# Substitutions in a nanobody modelled against an IrrE N-terminal-like protein

The target is an IrrE N-terminal-like domain-containing protein from Lactobacillaceae, and the sequence used may represent a single domain. Its modelled binding site is formed mainly by strands, with adjoining loop and helix residues, and mixes acidic and hydrophobic side chains.

Target sequence: MNNDAFDYLLNYAWDKKIGYELTRELTPDSPSTAYPEEKLVIINMNWPNEKELPFQLAHEITHVTNGDDTQSKLYYHTTYKGKYGVEYKANIGGIELLVPYHFAEIEPESADIDQFIDAYAIPQYLRDYVIKETRNFYKIGE

Starting binder, a 114-residue nanobody (VHH): QVQLVESGGGLVQAEGSLRLSCLVSGDSVTLLVMGWYRQAPGKQREFVARITGSGSTRYADSVRGRFTISKDNSKKTLYLQMGSLQPEDTAVYYCRLGNGGDYWGQGTQVTVSS

The predicted pose of the binder on its target:
Amino acid sequence: MNNDAFDYLLNYAWDKKIGYELTRELTPDSPSTAYPEEKLVIINMNWPNEKELPFQLAHEITHVTNGDDTQSKLYYHTTYKGKYGVEYKANIGGIELLVPYHFAEIEPESADIDQFIDAYAIPQYLRDYVIKETRNFYKIGE
Amino acid sequence: QVQLVESGGGLVQAEGSLRLSCLVSGDSVTLLVMGWYRQAPGKQREFVARITGSGSTRYADSVRGRFTISKDNSKKTLYLQMGSLQPEDTAVYYCRLGNGGDYWGQGTQVTVSS
């Protein structure tokens, strides 16, 4: 796991008054969860692919900042293939948090989209959005 | 099986106090995240308070300073100490547990008379 990226996201959550629980008391197949009304995220530290943990944290933080409805919790446990809905918006919000962190000290000519995706185990169907957000970052950062 | 049973509700005068309890039963239950919600007639359920396994608490703005959430891990019990009660606190209060699943009690009625 990229510990510096994870700590950056915990600091972001702290600044947004979002509580977090990093637990090793869940089974490895239990997904991370958000409770937006409680301003709380739960991260399963037993997750088999540790490289994904920063992206899971960014995803759950985005559920809280978007104010997603907790009465619809079953949506947090389902994976949609579409590019819309609350889970998709949480995924793109997670990318939006990680892009500025990851590319902050990387020159545009050295930016490697596939290395970024691999480093955080970002789902491949989001690749076009990663490209779009990375271009937006360098445009603004100039 | 995990079961949550609330108790301690009732009728109380305005400015009064009540203490709600929620007993968690079941084998090897971890009290990872526990909370209280409430629902008044004709309204949506709303958040009241939560406490995490590490002891971090959060309160809805409407109850902060008047209500105190706590837990006793040895008794597997969640508490809500409610002070300075007002008629708008009248609701059914529900206990919630998050530990990989999401479990709810049946609720306990709190009625605050003016």
């Amino acid at each position: 796991m990229n510990n510096d990226a994870f700590d950056y996201l915990l600091n972001y959550a702290w600044d947004k008054k979002i509580g977090y629980e990093l637990t090793r008391e869940l089974t490895p197949d239990s997904p991370s969860t958000a409770y937006p009304e409680e301003k709380l995220v739960i991260i399963n530290m037993n997750w088999p692919n540790e490289k994904e943990l920063p992206f899971q944290l960014a995803h759950e933080i985005t559920h809280v900042t978007n104010g997603d409805d907790t009465q619809s919790k079953l949506y947090y446990h389902t994976t949609y293939k579409g590019k819309y809905g609350v889970e998709y918006k949480a995924n793109i919000g997670g990318i939006e948090l990680l892009v500025p962190y990851h590319f902050a000290e990387i020159e545009p000519e050295s930016a490697d989209i596939d290395q970024f995706i691999d480093a955080y185990a970002i789902p491949q169907y989001l690749r076009d959005y990663v490209i779009k957000e990375t271009r937006n970052f360098y445009k603004i950062g100039e | 099986q995990v079961q949550l049973v609330e108790s301690g509700g009732g009728l109380v005068q305005a400015e009064g106090s009540l203490r709600l309890s929620c007993l968690v039963s079941g084998d090897s239950v971890t009290l990872l995240v526990m909370g209280w919600y409430r629902q008044a007639p004709g309204k949506q359920r709303e958040f009241v308070a939560r406490i995490t396994g590490s002891g971090s608490t959060r309160y809805a703005d409407s109850v902060r300073g008047r209500f105190t959430i706590s837990k006793d891990n040895s008794k597997k019990t969640l508490y809500l100490q409610m002070g300075s009660l007002q008629p708008e606190d009248t609701a059914v209060y529900y206990c919630r547990l998050g530990n990989g699943g999401d479990y709810w009690g049946q609720g306990t009625q709190v009625t605050v008379s003016s």

All structures and outcomes described here are computed, not measured. Numbering is sequential along each chain and follows no antibody scheme. Substitutions are always in the binder, and each variant is compared with the parent sequence, the best design up to that point.

In the starting model, binder CDR1 residues T30, L32 and V33 cover target T23, E25, L26, L40 and I42. Binder T52 and S54 hydrogen-bond to target E21, while binder Y37, R50 and R96 converge on target E38.

## 1. T52→W

T52→W, in CDR2, is predicted to be a large loss for binding. The threonine hydrogen-bonds to target E21 and rests against target L40, whereas the variant cannot be placed reliably on the target. Tryptophan removes the hydroxyl and adds bulk, which this particular sequence may not accommodate. The starting design remains the parent sequence.

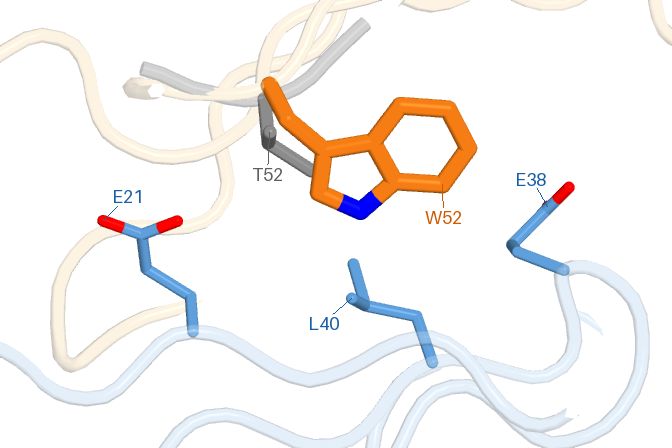
T52→W is shown with the old side chain in gray, the new one in orange, and target E21, E38 and L40 in blue. Throughout, dashed lines are the polar contacts of just the one model drawn; the text counts only contacts that most of the models share.

## 2. L32→R + T52→W

Against the parent sequence, L32→R + T52→W is predicted to give a far poorer binder. Binder L32 normally lies against target T23 and L26, and arginine brings a charge to this largely nonpolar contact. No dependable binding mode emerges. Because T52→W alone is already damaging, the effect of the arginine is unresolved.

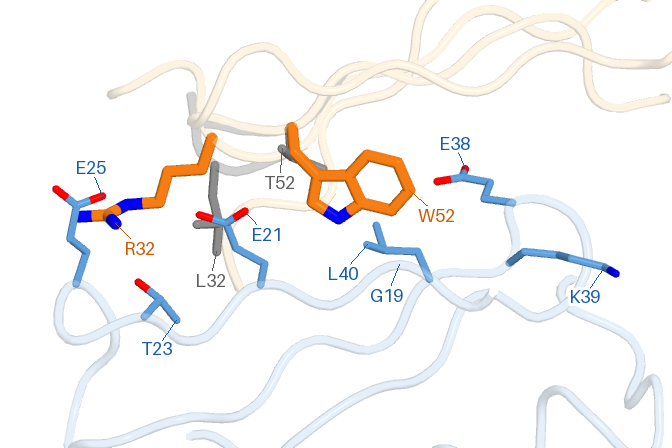
L32→R + T52→W is overlaid on the parent pose, near target E21, T23, E25 and L40.

## 3. T52→V + G98→F

T52→V + G98→F leaves the modelled hold on the target much tighter. Valine gives up the hydrogen bond to target E21 but sits against both E21 and L40. In CDR3, G98 only grazes target Y35, whereas phenylalanine reaches target T33, Y35 and I42. Binder R58 also gains contact with target E38, and binder R50 loses its hydrogen bond to the target K39 backbone.

The new ring plausibly covers nonpolar surface that glycine leaves open, although the substitutions are not tested separately. Both are carried forward.

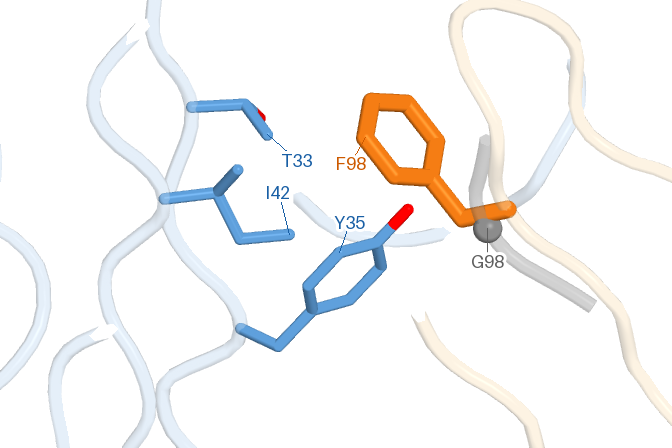
G98→F is shown with target T33, Y35 and I42.

## 4. G53→S + R58→D

For G53→S + R58→D, both in CDR2, predicted affinity rises. Serine turns a marginal contact with target E21 into a hydrogen bond. Binder R58 lies against target E38 and the like-charged K39, whereas aspartate makes no persistent contact. The pose shifts: binder L32 takes over target I42 from V33, binder V33 reaches target E21, binder F98 meets target E38, and binder F47 leaves target E37.

The added hydrogen bond, relief of charge repulsion and the repositioning could each contribute. This variant becomes the parent sequence.

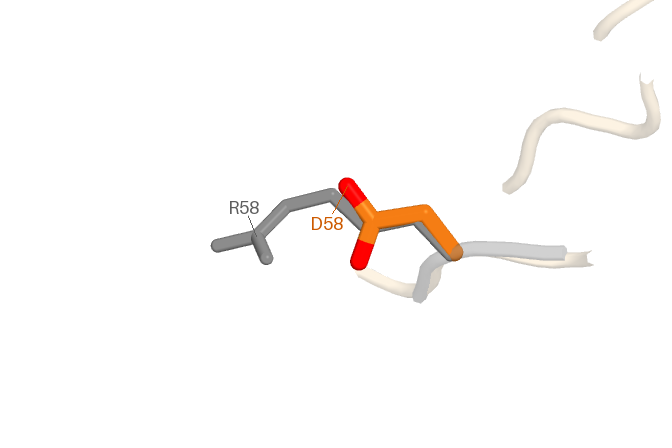
R58→D is shown with the old binder laid onto the new pose and no target residue near enough to draw.

## 5. R96→H

The R96→H variant is predicted to bind much more weakly than the parent sequence. This CDR3 arginine forms a salt bridge with target E38, while histidine instead leans on target Y35. The binder moves, gaining some contacts but losing those of L32, V33 and F98 with target I42, E21 and E38, respectively. Being shorter and mostly neutral, histidine probably cannot replace the charge pairing.

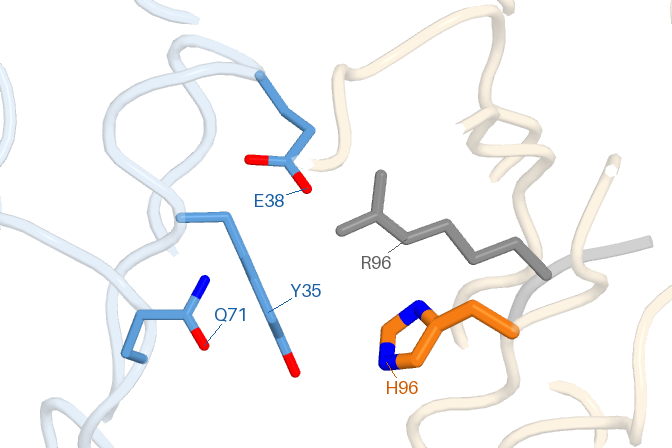
R96→H is shown with target Y35, E38 and Q71.

## 6. V33→P + S53→R

V33→P + S53→R is a large computed loss for binding. In the parent, V33 contacts target E21 and L40, and S53 hydrogen-bonds to that glutamate. The variant yields no trustworthy complex. Proline may distort the CDR1 backbone, and arginine may be too long for the serine's place despite its complementary charge, but neither effect is isolated.

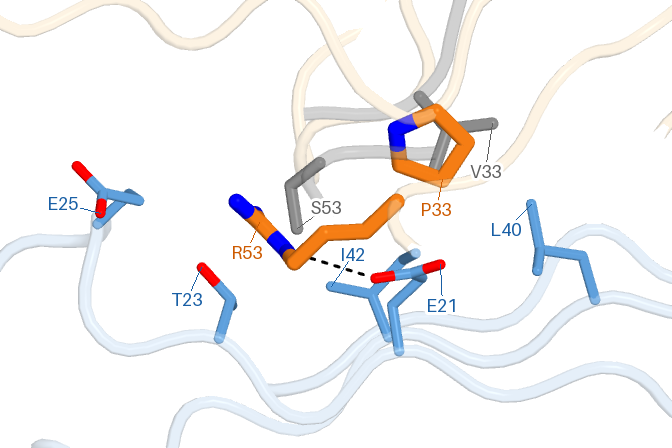
V33→P + S53→R is shown with target E21, T23, E25, L40 and I42.

## 7. R96→H + G100→H

R96→H + G100→H is expected to make the nanobody a far poorer binder. The parent's R96 pairs with target E38, and its G100, also in CDR3, makes a backbone hydrogen bond to target Y35. The variant's placement is uncertain. Loss of the arginine could suffice, so the result says little about histidine at position 100.

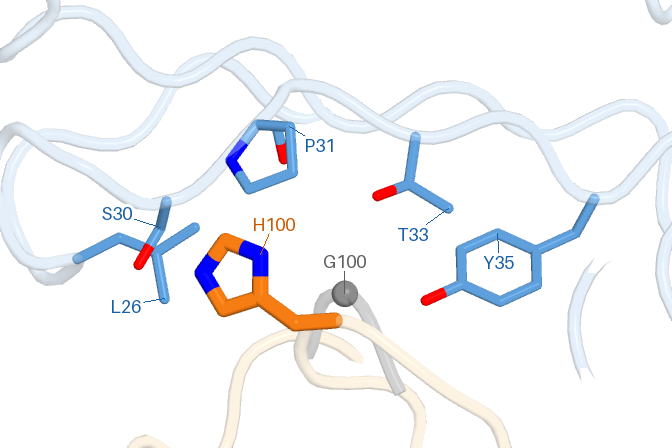
G100→H is overlaid on the parent pose, beside target L26, S30, P31, T33 and Y35.

## 8. V33→I + G100→L

V33→I + G100→L leaves the predicted hold much looser. Isoleucine keeps the contacts with target E21 and L40 and adds target I42. Leucine preserves the backbone hydrogen bond to target Y35 and adds packing against target L26, S30, T33 and I42. These contacts do not explain the loss, and they show that a more extensive interface need not be favored.

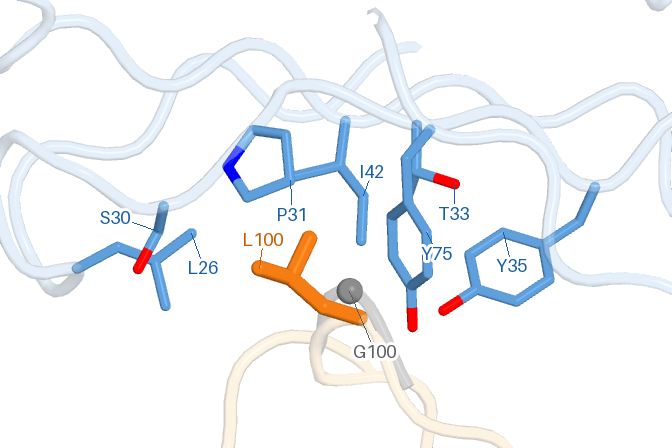
G100→L is shown with target residues including L26, S30, T33, Y35 and I42.

## 9. T30→F + G100→S

For T30→F + G100→S, computed affinity falls sharply. Phenylalanine still touches target E25 but loses the threonine's hydrogen bond to its backbone. At binder position 100, the backbone hydrogen bond switches from target Y35 to target Y75. Disturbing either polar attachment, in CDR1 or CDR3, could account for the decline.

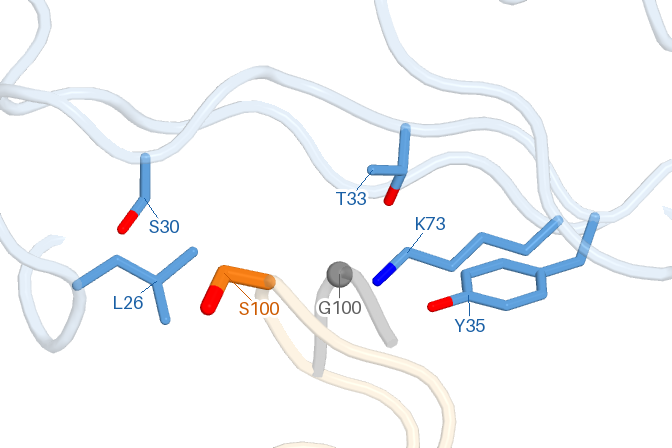
G100→S is shown with target L26, S30, T33, Y35 and K73.

## 10. S53→W + G100→L

The S53→W + G100→L variant is modelled as a much weaker binder. Large hydrophobic residues replace small ones that hydrogen-bond to target E21 and Y35, respectively, and no reliable pose is found. Crowding or loss of the serine hydroxyl may be responsible, but neither substitution can be singled out.

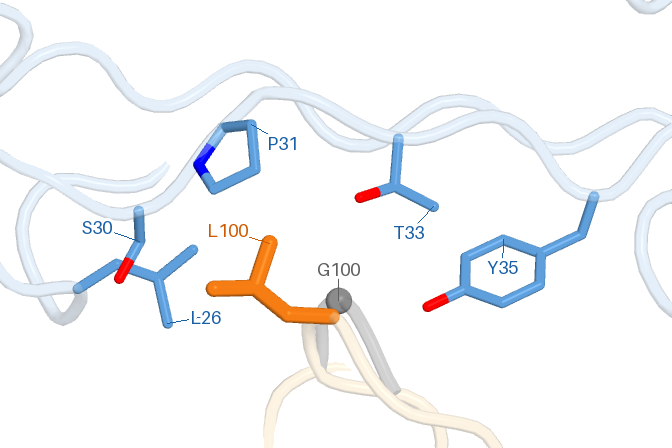
G100→L is overlaid on the parent pose, beside target L26, S30, P31, T33 and Y35.

## 11. F98→I

F98→I is a large predicted loss for binding. The phenylalanine spans target Y35, E38 and L40, of which isoleucine retains only Y35. Binder G100 also loses its backbone hydrogen bond to target Y35, and binder L32 trades target E25 for E21. Hydrophobicity alone appears insufficient at position 98, where the reach of a flat ring may also help position the rest of CDR3.

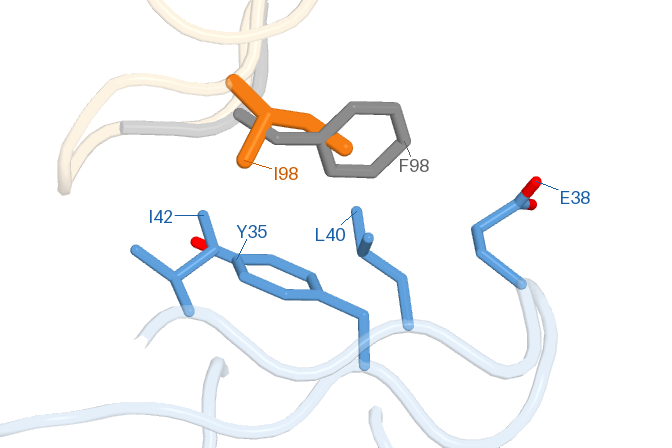
F98→I is shown with target Y35, E38, L40 and I42.

## 12. L32→Q

Against the parent sequence, L32→Q is predicted to give a far poorer binder. Leucine nestles among target T23, E25, L26 and I42, and with glutamine the binding mode becomes uncertain. A polar amide is costly to bury without hydrogen-bond partners, which suggests that this patch favors a nonpolar side chain.

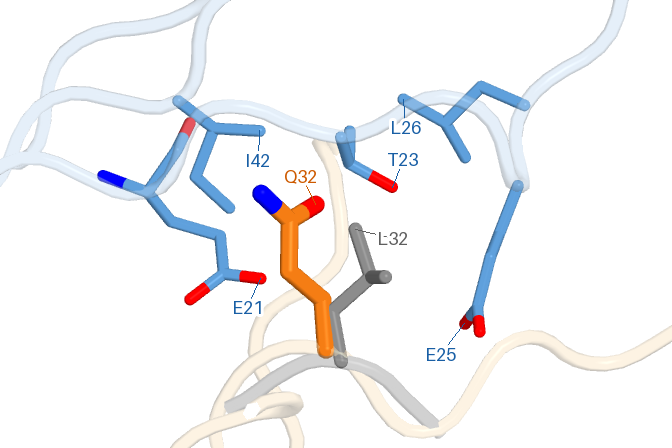
L32→Q is overlaid on the parent pose, among target E21, T23, E25, L26 and I42.

## 13. L31→F + R96→N

L31→F + R96→N leaves the expected hold much looser. Binder L31, in CDR1, only brushes target E25, whereas R96 supplies a salt bridge to target E38 that neutral asparagine cannot form. No convincing complex is obtained. Removal of the arginine is the likelier cause, given variant 5, although the phenylalanine may contribute.

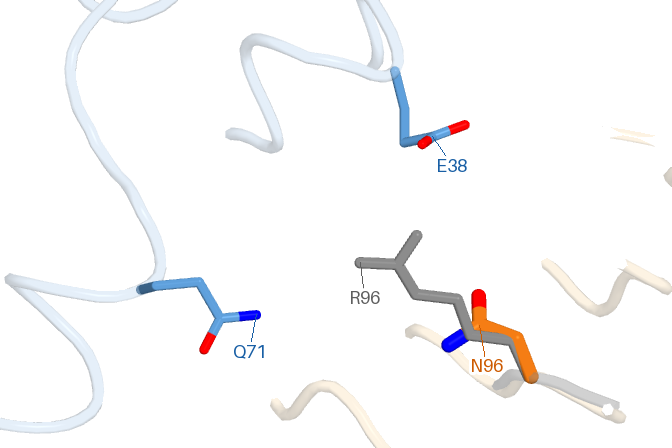
R96→N is overlaid on the parent pose, near target E38 and Q71.

## 14. L32→N + D102→F

For L32→N + D102→F, predicted affinity falls steeply. Asparagine puts a short polar group where leucine meets target L26 and I42, while D102, in CDR3, has only glancing contact with target Y35 and Q71. The variant has no well-defined pose. The resemblance to L32→Q implicates position 32 without excluding an effect of D102→F.

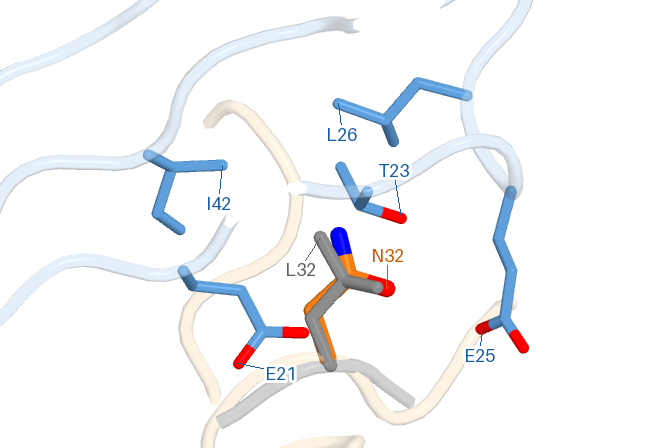
L32→N is overlaid on the parent pose, among target E21, T23, E25, L26 and I42.

## 15. V52→W

The V52→W variant is predicted to be a stronger binder than the parent sequence, which is still variant 4. There, valine scarcely reaches target E21. The larger indole extends over target strand residues G19, Y20, E21 and L40, and the substitution is carried forward.

The same residue is strongly disfavored in variant 1. The binder now also carries S53, D58 and F98 and has shifted its pose, which may give the ring room to lie along the strands. Which of these changes matters is not established.

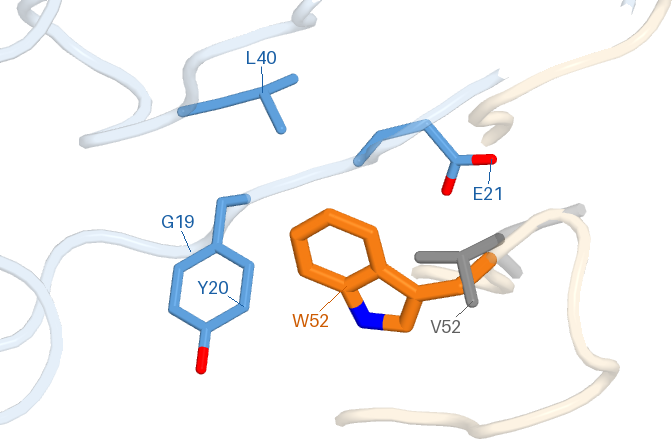
V52→W is shown with target G19, Y20, E21 and L40.

## 16. D102→G

D102→G is a computed loss for binding. In the new parent sequence, the aspartate rests against target Y35, whereas glycine merely skims target K73. Binder S53 loses its backbone hydrogen bond to target E21, although binder T30 gains contact with target L26. Removing the side chain may both uncover the tyrosine and make an already glycine-rich CDR3 too flexible.

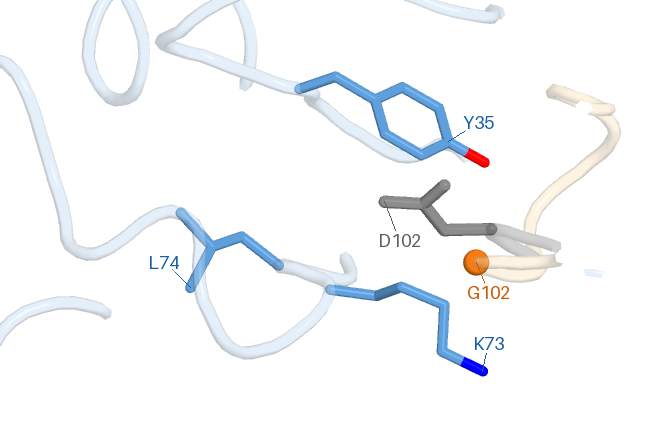
D102→G is shown with target Y35, K73 and L74.

## 17. R96→H + G100→N

R96→H + G100→N is predicted to leave the nanobody a far poorer binder. Histidine forfeits the salt bridge to target E38 and finds no stable partner. Asparagine touches target L26 and hydrogen-bonds to target P31, T33 and Y75, but the backbone bond to target Y35 disappears. Binder V33 also leaves target L40. The new polar contacts apparently cannot make up for these losses.

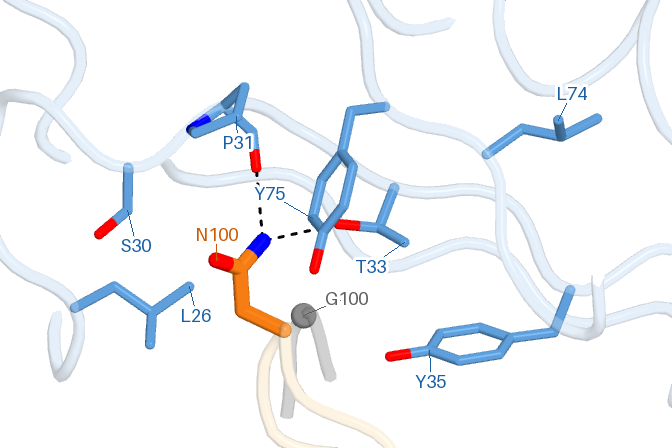
G100→N is shown with target residues including L26, P31, T33, Y35 and Y75.

## 18. F98→Y

F98→Y leaves the modelled hold looser. Tyrosine keeps the ring contacts with target Y35, E38 and L40 and adds a hydrogen bond to that glutamate, so the contacts alone do not explain the decline. Burying a hydroxyl beside an already well-partnered carboxylate may cost more than the bond returns. The parent sequence is retained.

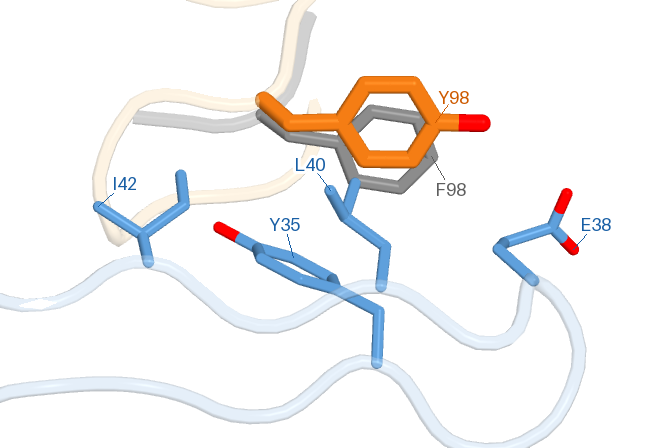
F98→Y is shown with target Y35, E38, L40 and I42.

## Final design and target preferences

The best design is variant 15, which carries T52→W + G53→S + R58→D + G98→F relative to the start. It is predicted to bind far better than the starting nanobody, and its interface is modelled with confidence.

Final sequence: QVQLVESGGGLVQAEGSLRLSCLVSGDSVTLLVMGWYRQAPGKQREFVARIWSSGSTDYADSVRGRFTISKDNSKKTLYLQMGSLQPEDTAVYYCRLFNGGDYWGQGTQVTVSS

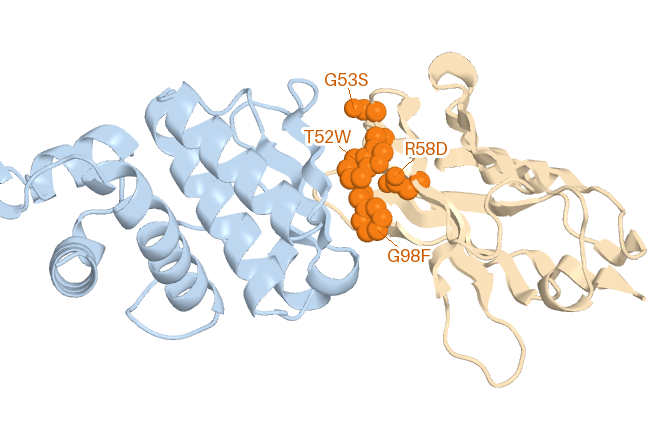
The final complex is shown with the target in pale blue, the binder in pale orange, and side chains that differ from the start as orange spheres.

The predictions favor polar partners for the target's glutamates. Target E38 takes salt bridges from binder R50 and R96 and a hydrogen bond from framework Y37, with R96 directly supported by substitution. Target E21 hydrogen-bonds to the small binder S53, whose predicted benefit is seen only together with R58→D.

For the nonpolar surface, they favor leucine at binder position 32 against target L26 and I42, and phenylalanine at 98 across target Y35 and L40. Tryptophan at 52 suits the target strands in the sequence carrying S53, D58 and F98, but not in the starting one. Target Y35 is further engaged by binder D102 and the backbones of G100 and G101.

The predictions disfavor removing R96, making position 32 polar, replacing F98 with isoleucine or tyrosine, and trimming D102 to glycine. Every variant that replaces V33 or G100 also fares much worse, though always alongside another substitution. Added contacts alone are a poor guide, since several disfavored variants gain packing or hydrogen bonds.